Target, a bacterial CinA C-terminal domain-containing protein: MPFCLYSLLTPVIERAEIMFEKTRPLLVLANEIGAHLKSKKETIAVAESSSGGLISAALLSVPGASLYFLGGGVIYTREARRALLGFSENEVSMRAATEEYAALVAETIRDQLGATWGLGETGASGPTGNSYGDPAGHTAMAAAGPENKSAILETGSDNRESNMLRFAEGTLHLLRSLLNS

Starting design, a 93-residue minibinder: QDDDDERELLAFRFRVNDDGGEELYEEFREDLVALIREYYEENGDVVIFTVYRDTDDDGNVVFYIVIDVPEDAEEYFDDNVEEIIEEYREARR

The site centred on two target strands, Val12 to Arg15 and Lys149 to Glu154. The binder's first strand paired with the former and its second strand with the latter, through backbone hydrogen bonds. The loops following those target strands offered further surface, including Phe20, Thr23 and Thr155 to Ser157, and Arg166 lay on a nearby target helix. Nothing was measured in a lab: every structure and every effect here was a computed prediction. Each trial mutated the parent sequence, meaning the best binder up to that point.

Trial 1 combined Ala11Thr and Asp78Val, and scored level with the parent sequence. In the binder's first strand, Thr11 kept alanine's backbone hydrogen bond to target Ala16 and its contact with target Phe20, while adding packing against Ala16. In the second helix, the uncharged Val78 gave up aspartate's salt bridge to target Arg15. Either both changes mattered little or they offset each other, and neither was kept.

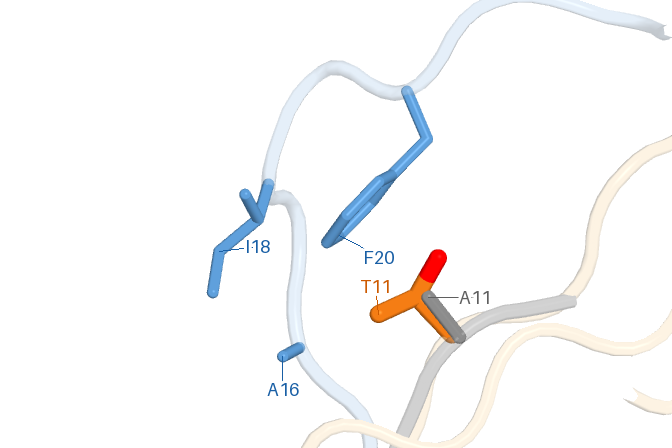
Ala11Thr beside target Ala16, Ile18 and Phe20, with the old side chain in gray, the new one in orange and target residues in blue. These views use one predicted model apiece and draw its polar contacts as dashes; the text goes by what most predictions agree on, which may be fewer bonds.

Trial 2, Leu24Arg with Phe49Tyr, was predicted to destabilize the complex severely. Leu24, in the binder's first helix, had rested against target Pro11, whereas arginine found no lasting partner. In the second strand, Tyr49 retained phenylalanine's backbone bond and packing with target Glu154. Both mutations put polar groups on previously hydrophobic side chains, which may have been costly, but their effects could not be separated.

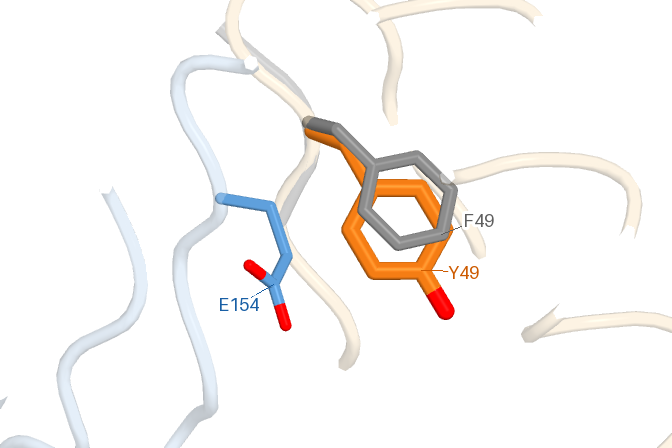
Phe49Tyr next to target Glu154.

In trial 3, Ala11Gln alone left the score essentially unchanged. Glutamine preserved the backbone bond to target Ala16 and the contact with Phe20. Its longer side chain also reached target Ile18 and hydrogen-bonded to the Phe20 backbone. The position evidently had room, but the extra contacts brought no predicted benefit, perhaps because a flexible amide gives up water and freedom of motion to make them.

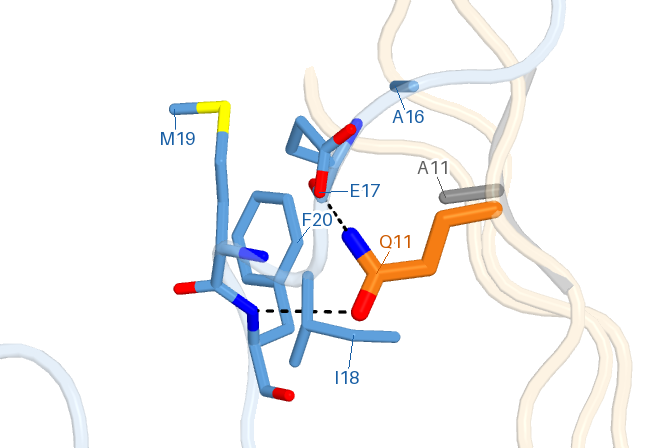
Ala11Gln along the target stretch from Ala16 to Phe20.

Trial 4 paired Asn17Glu with Tyr52His and scored below the parent sequence. Binder loop residue Asn17 had hydrogen-bonded to the backbone of target Thr10, while glutamate only grazed Thr10 and Val12. In the second strand, Tyr52 had spanned target Phe20, Lys149 and Ala151, but the smaller histidine ring retained only Phe20. Either loss could have accounted for the drop.

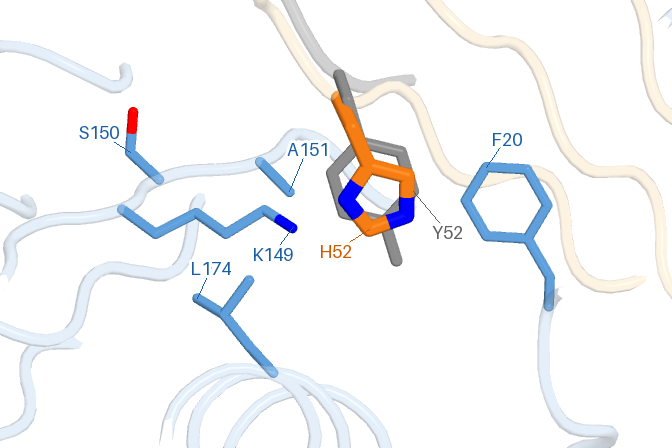
Tyr52His with target Phe20, Lys149, Ala151 and Leu174.

Trial 5 made the single mutation Asp68Leu, which scored far below the parent sequence. From the binder's third strand, Asp68 had formed hydrogen bonds with target Thr23, including its backbone. Leucine's side chain cannot make such bonds, and the variant could not be placed reliably on the target. That left the cause uncertain: a hydrophobic group in a polar spot, or a disturbance of the binder's own fold, might have mattered more than the lost bonds.

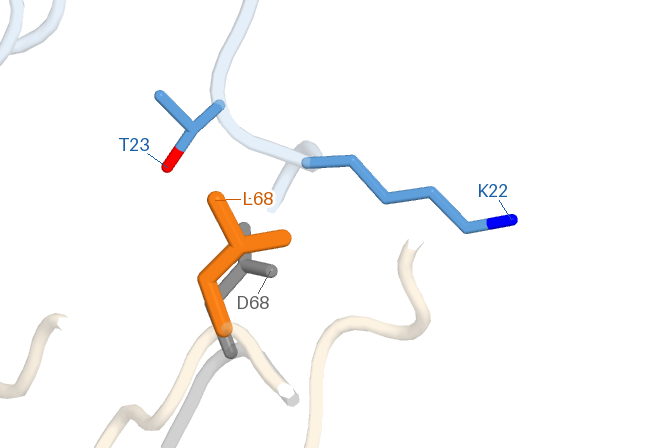
Asp68Leu, overlaid on the earlier design's pose, near target Lys22 and Thr23.

With Val51Ala, trial 6 was predicted to destabilize the complex greatly. Val51 sat in the binder's second strand, bonded backbone to backbone with target Ile152. Alanine could in principle make the same bond, yet no dependable binding arrangement emerged. It has less hydrophobic bulk and a weaker preference for strands, so it may have left this pairing strand poorly supported.

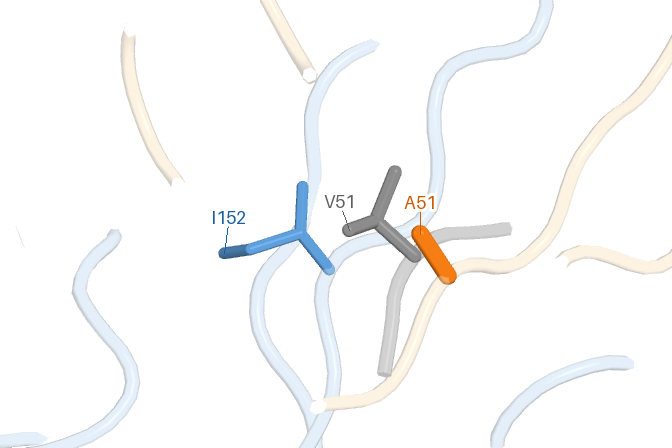
Val51Ala opposite target Ile152.

Trial 7 introduced Phe49Leu and scored above the parent sequence. Like phenylalanine, leucine made a backbone bond to target Glu154 and lay against that residue. Elsewhere, binder Asp18 lost touch with target Leu9, so the contacts did not explain the gain. A smaller aliphatic side chain may simply have fitted this part of the strand better than a ring. Phe49Leu was carried forward into the parent sequence.

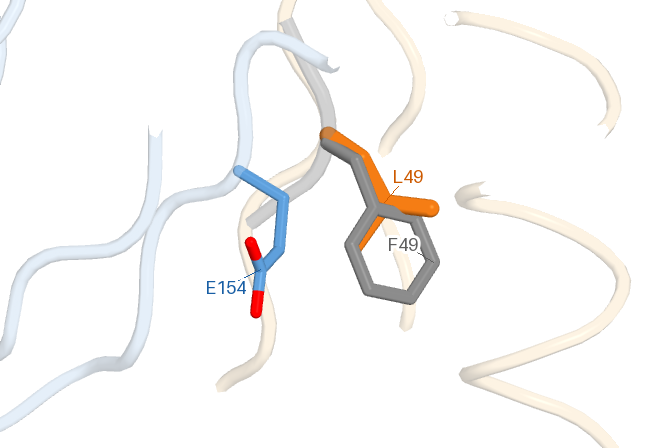
Phe49Leu alongside target Glu154.

Trial 8, Leu24Met plus Phe28Met, made no appreciable difference to the score. Both sat in the binder's first helix. Leu24 by now only brushed target Val12, and Met24 had no persistent contact. Met28 largely lost phenylalanine's packing against target Ile13, although binder Arg89 gained some there. Methionine kept both positions hydrophobic, which may have been enough, but the pair was not adopted.

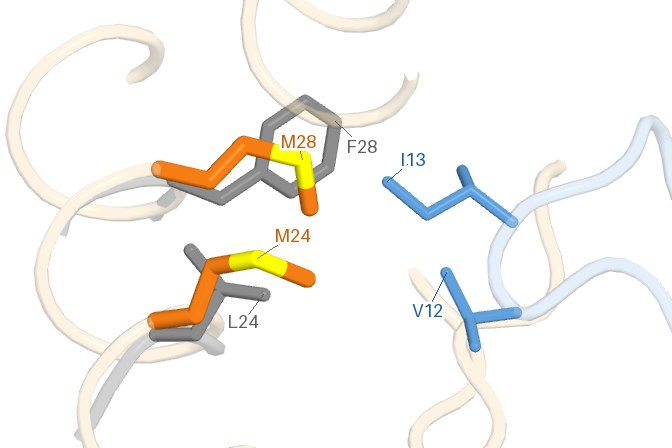
Leu24Met and Phe28Met with target Val12 and Ile13.

Ile48Thr and Val51Leu, tested together in trial 9, scored about the same as the parent sequence. In the second strand, Ile48 had pressed against target Leu153 and Arg166, whereas the smaller, polar threonine made only glancing contacts. Leu51 kept the backbone bond to target Ile152 and added side-chain packing with it. A gain may have balanced a loss. Set beside the alanine variant, this suggested that position 51 needed hydrophobic bulk more than valine specifically.

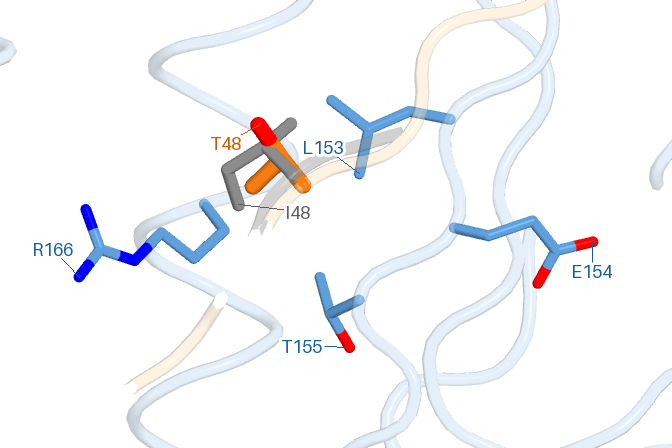
Ile48Thr near target Leu153, Glu154, Thr155 and Arg166.

Trial 10 brought Ala11Ile and Val46Glu, a pair predicted to stabilize the complex. Ile11 held the backbone bond to target Ala16 and the contact with Phe20, and added packing against Ala16. In the loop before the binder's second strand, Val46 had been touching target Arg166; glutamate kept that contact and added a salt bridge. Binder Ile48 also gained contact with target Thr155, while binder Asp68 lost its bond to the target Thr23 backbone.

Isoleucine suits a strand beside a hydrophobic patch, and glutamate complements arginine's positive charge. Both mutations entered the parent sequence, though neither was tested alone and so neither could take the credit.

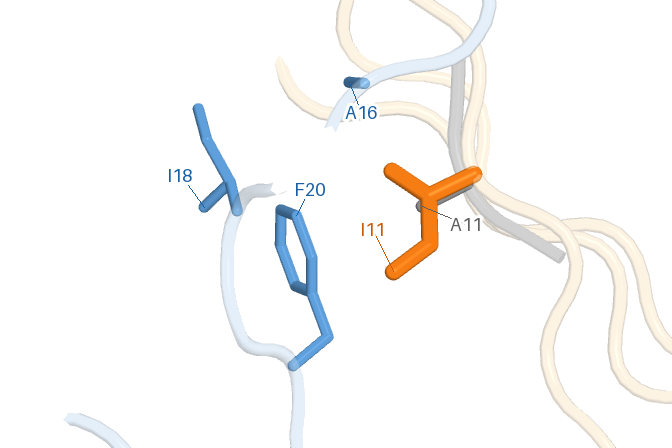
Ala11Ile beside target Ala16, Ile18 and Phe20.

In trial 11, Leu10Tyr scored below the updated parent sequence. Leucine, in the binder's first strand, had scarcely reached target Arg15, while tyrosine lay against it. Farther away, binder Tyr40 gained contacts with target Gly156 and Ser157, and binder Arg37 lost its packing against Gly156. Aromatic rings often pair well with arginine, so the local contacts gave no clear reason for the decline.

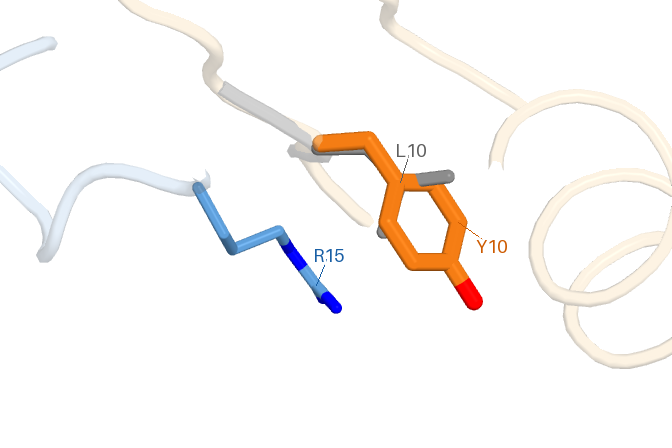
Leu10Tyr next to target Arg15.

Trial 12 tested Val66Phe, and the predicted effect was a large destabilization of the complex. Valine, in the binder's third strand, had been one of several side chains around target Phe20. Phenylalanine touched both Phe20 and target Ile18, but binder Ile11 and Tyr64 lost their hold on Phe20, and binder Ile48 lost target Thr155. The larger ring probably crowded a cluster that already fitted well.

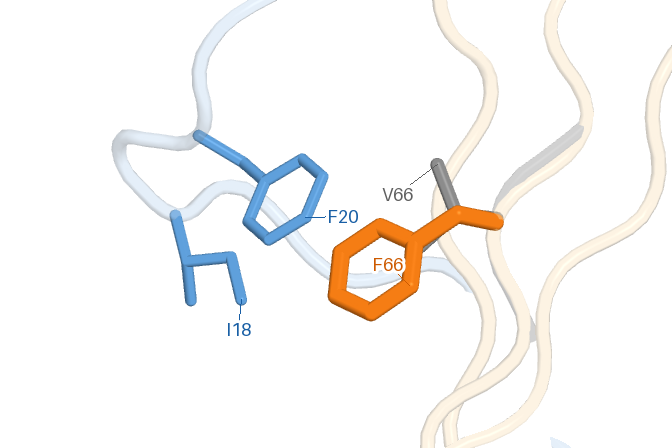
Val66Phe with target Ile18 and Phe20.

Arg92Trp, in trial 13, scored neither above nor below the parent sequence to any real degree. At the end of the binder's second helix, arginine had only skimmed target Thr10 and Pro11, whereas tryptophan settled against both. Its flat ring is a natural partner for proline, but packing at this edge of the site apparently added little, and it was not kept.

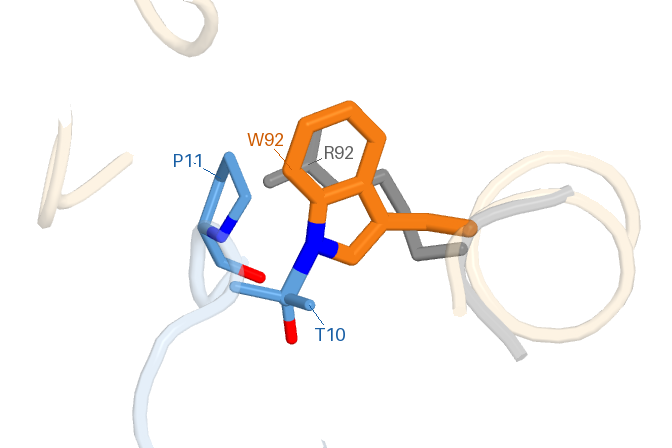
Arg92Trp near target Thr10 and Pro11.

Trial 14 combined Asp5Ile with Glu22Asp and was predicted to destabilize the complex. Neither position, one in the binder's opening loop and one in its first helix, held a consistent target contact before or after. The interface therefore offered no explanation. An exposed isoleucine, or aspartate's weaker preference for helices, might have affected the binder itself.

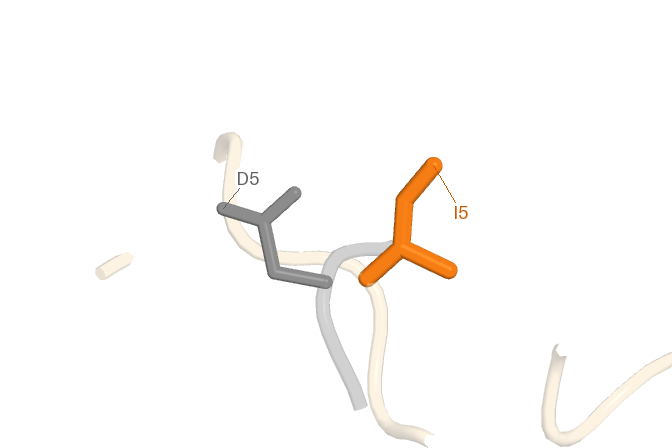
Asp5Ile, with no target residue close enough to be drawn.

Trial 15 joined two earlier mutations, Asp5Ile and Tyr52His, and scored below the parent sequence. Position 5 again stayed clear of the target. Tyr52 now reached target Leu174 as well as Phe20, Lys149 and Ala151, and histidine again kept only Phe20. Seeing the same loss twice hinted that tyrosine's reach mattered. However, Asp5Ile had also appeared in another lower-scoring pair, so the cause remained open.

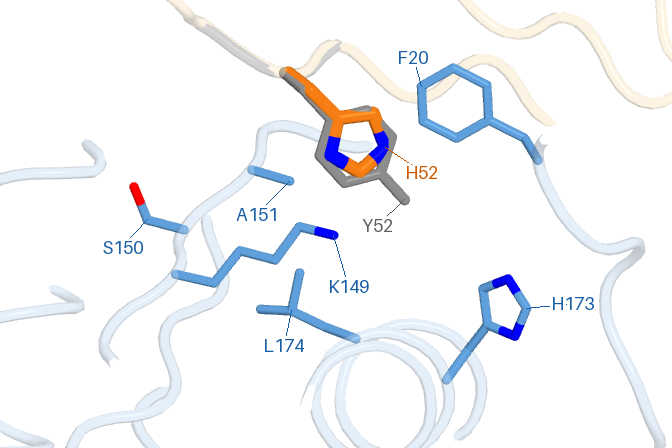
Tyr52His among target Phe20, Lys149, Ala151, His173 and Leu174.

For trial 16 the mutations were Phe28Ile and Thr50Val, which together were predicted to destabilize the complex. Ile28 kept little of phenylalanine's contact with target Ile13. In the second strand, Val50 turned threonine's light touch on target Leu153 into real packing. Methionine at 28 had loosened the Ile13 contact without a drop in its own trial, so that loss was an incomplete explanation. Isoleucine's branching may have suited the helix poorly, or the threonine hydroxyl may have been useful.

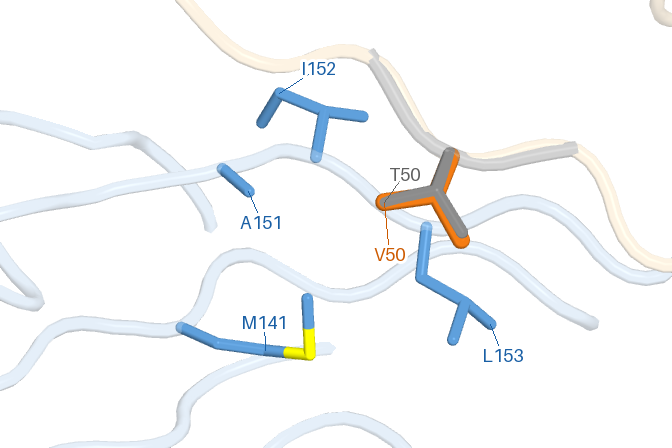
Thr50Val facing target Met141, Ala151, Ile152 and Leu153.

Trial 17, Glu6Ile with Arg13Thr, scored below the parent sequence. Binder loop position 6 had no stable target contact in either form. In the first strand, Arg13 had made a backbone bond, packing and a salt bridge with target Glu14, and the short, neutral threonine retained only the backbone bond. Binder Ile48 also lost contact with target Thr155 and Arg166. The missing charge pair was a plausible cause, though it was not isolated.

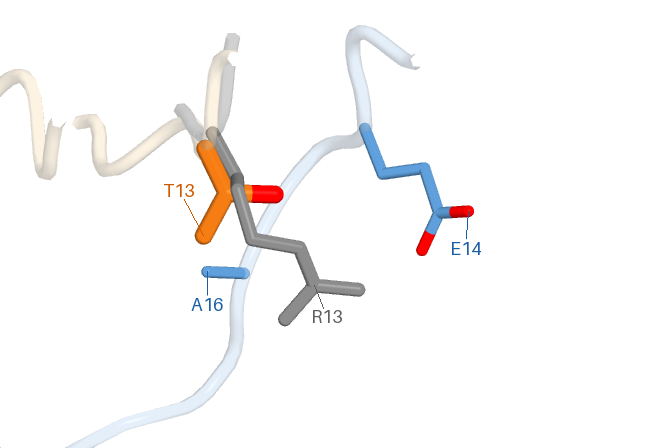
Arg13Thr with target Glu14 and Ala16.

The best design overall was the one from trial 10, carrying Ala11Ile, Val46Glu and Phe49Leu. It scored far above the starting design, and its interface was predicted with confidence.

Final sequence: QDDDDERELLIFRFRVNDDGGEELYEEFREDLVALIREYYEENGDEVILTVYRDTDDDGNVVFYIVIDVPEDAEEYFDDNVEEIIEEYREARR

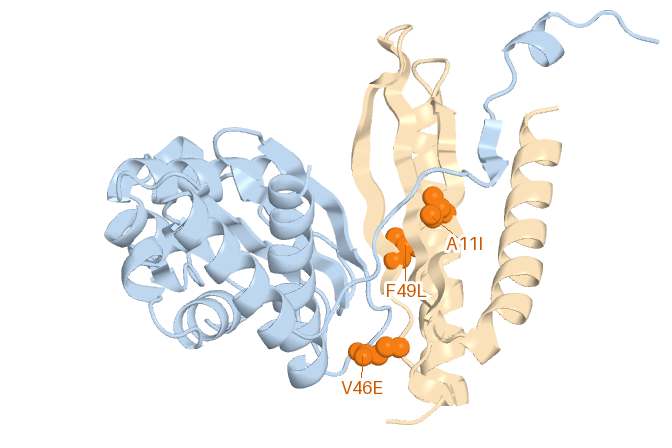
The whole final complex, with the target in pale blue, the binder in pale orange and the side chains that differ from the start as orange spheres.

Taken together, the predictions favored a binder that paired with both target strands: binder positions 11, 13 and 15 with target Ala16, Glu14 and Val12, and binder positions 49 and 51 with target Glu154 and Ile152. Leucine was preferred at 49, while 51 accepted valine or, in a double mutant, leucine. Target Phe20 was best surrounded by the binder's hydrophobic Leu9, Ile11, Tyr52, Tyr64 and a compact Val66, although position 11 also tolerated smaller or polar side chains.

Around that packing, the favored design matched charges, setting binder Arg13 against target Glu14, binder Arg29 against target Glu154 and binder Glu46 against target Arg166. None of these salt bridges was tested in isolation. The clearest things to avoid in the binder were alanine at 51, a bulky ring at 66, leucine in place of Asp68 and, less severely, tyrosine at 10. Leu24Arg with Phe49Tyr was strongly disfavored as a pair, and histidine at 52 was suspect. Adding contacts was not enough by itself to raise the predicted stability, and it was most costly where the new side chain appeared to displace its neighbours.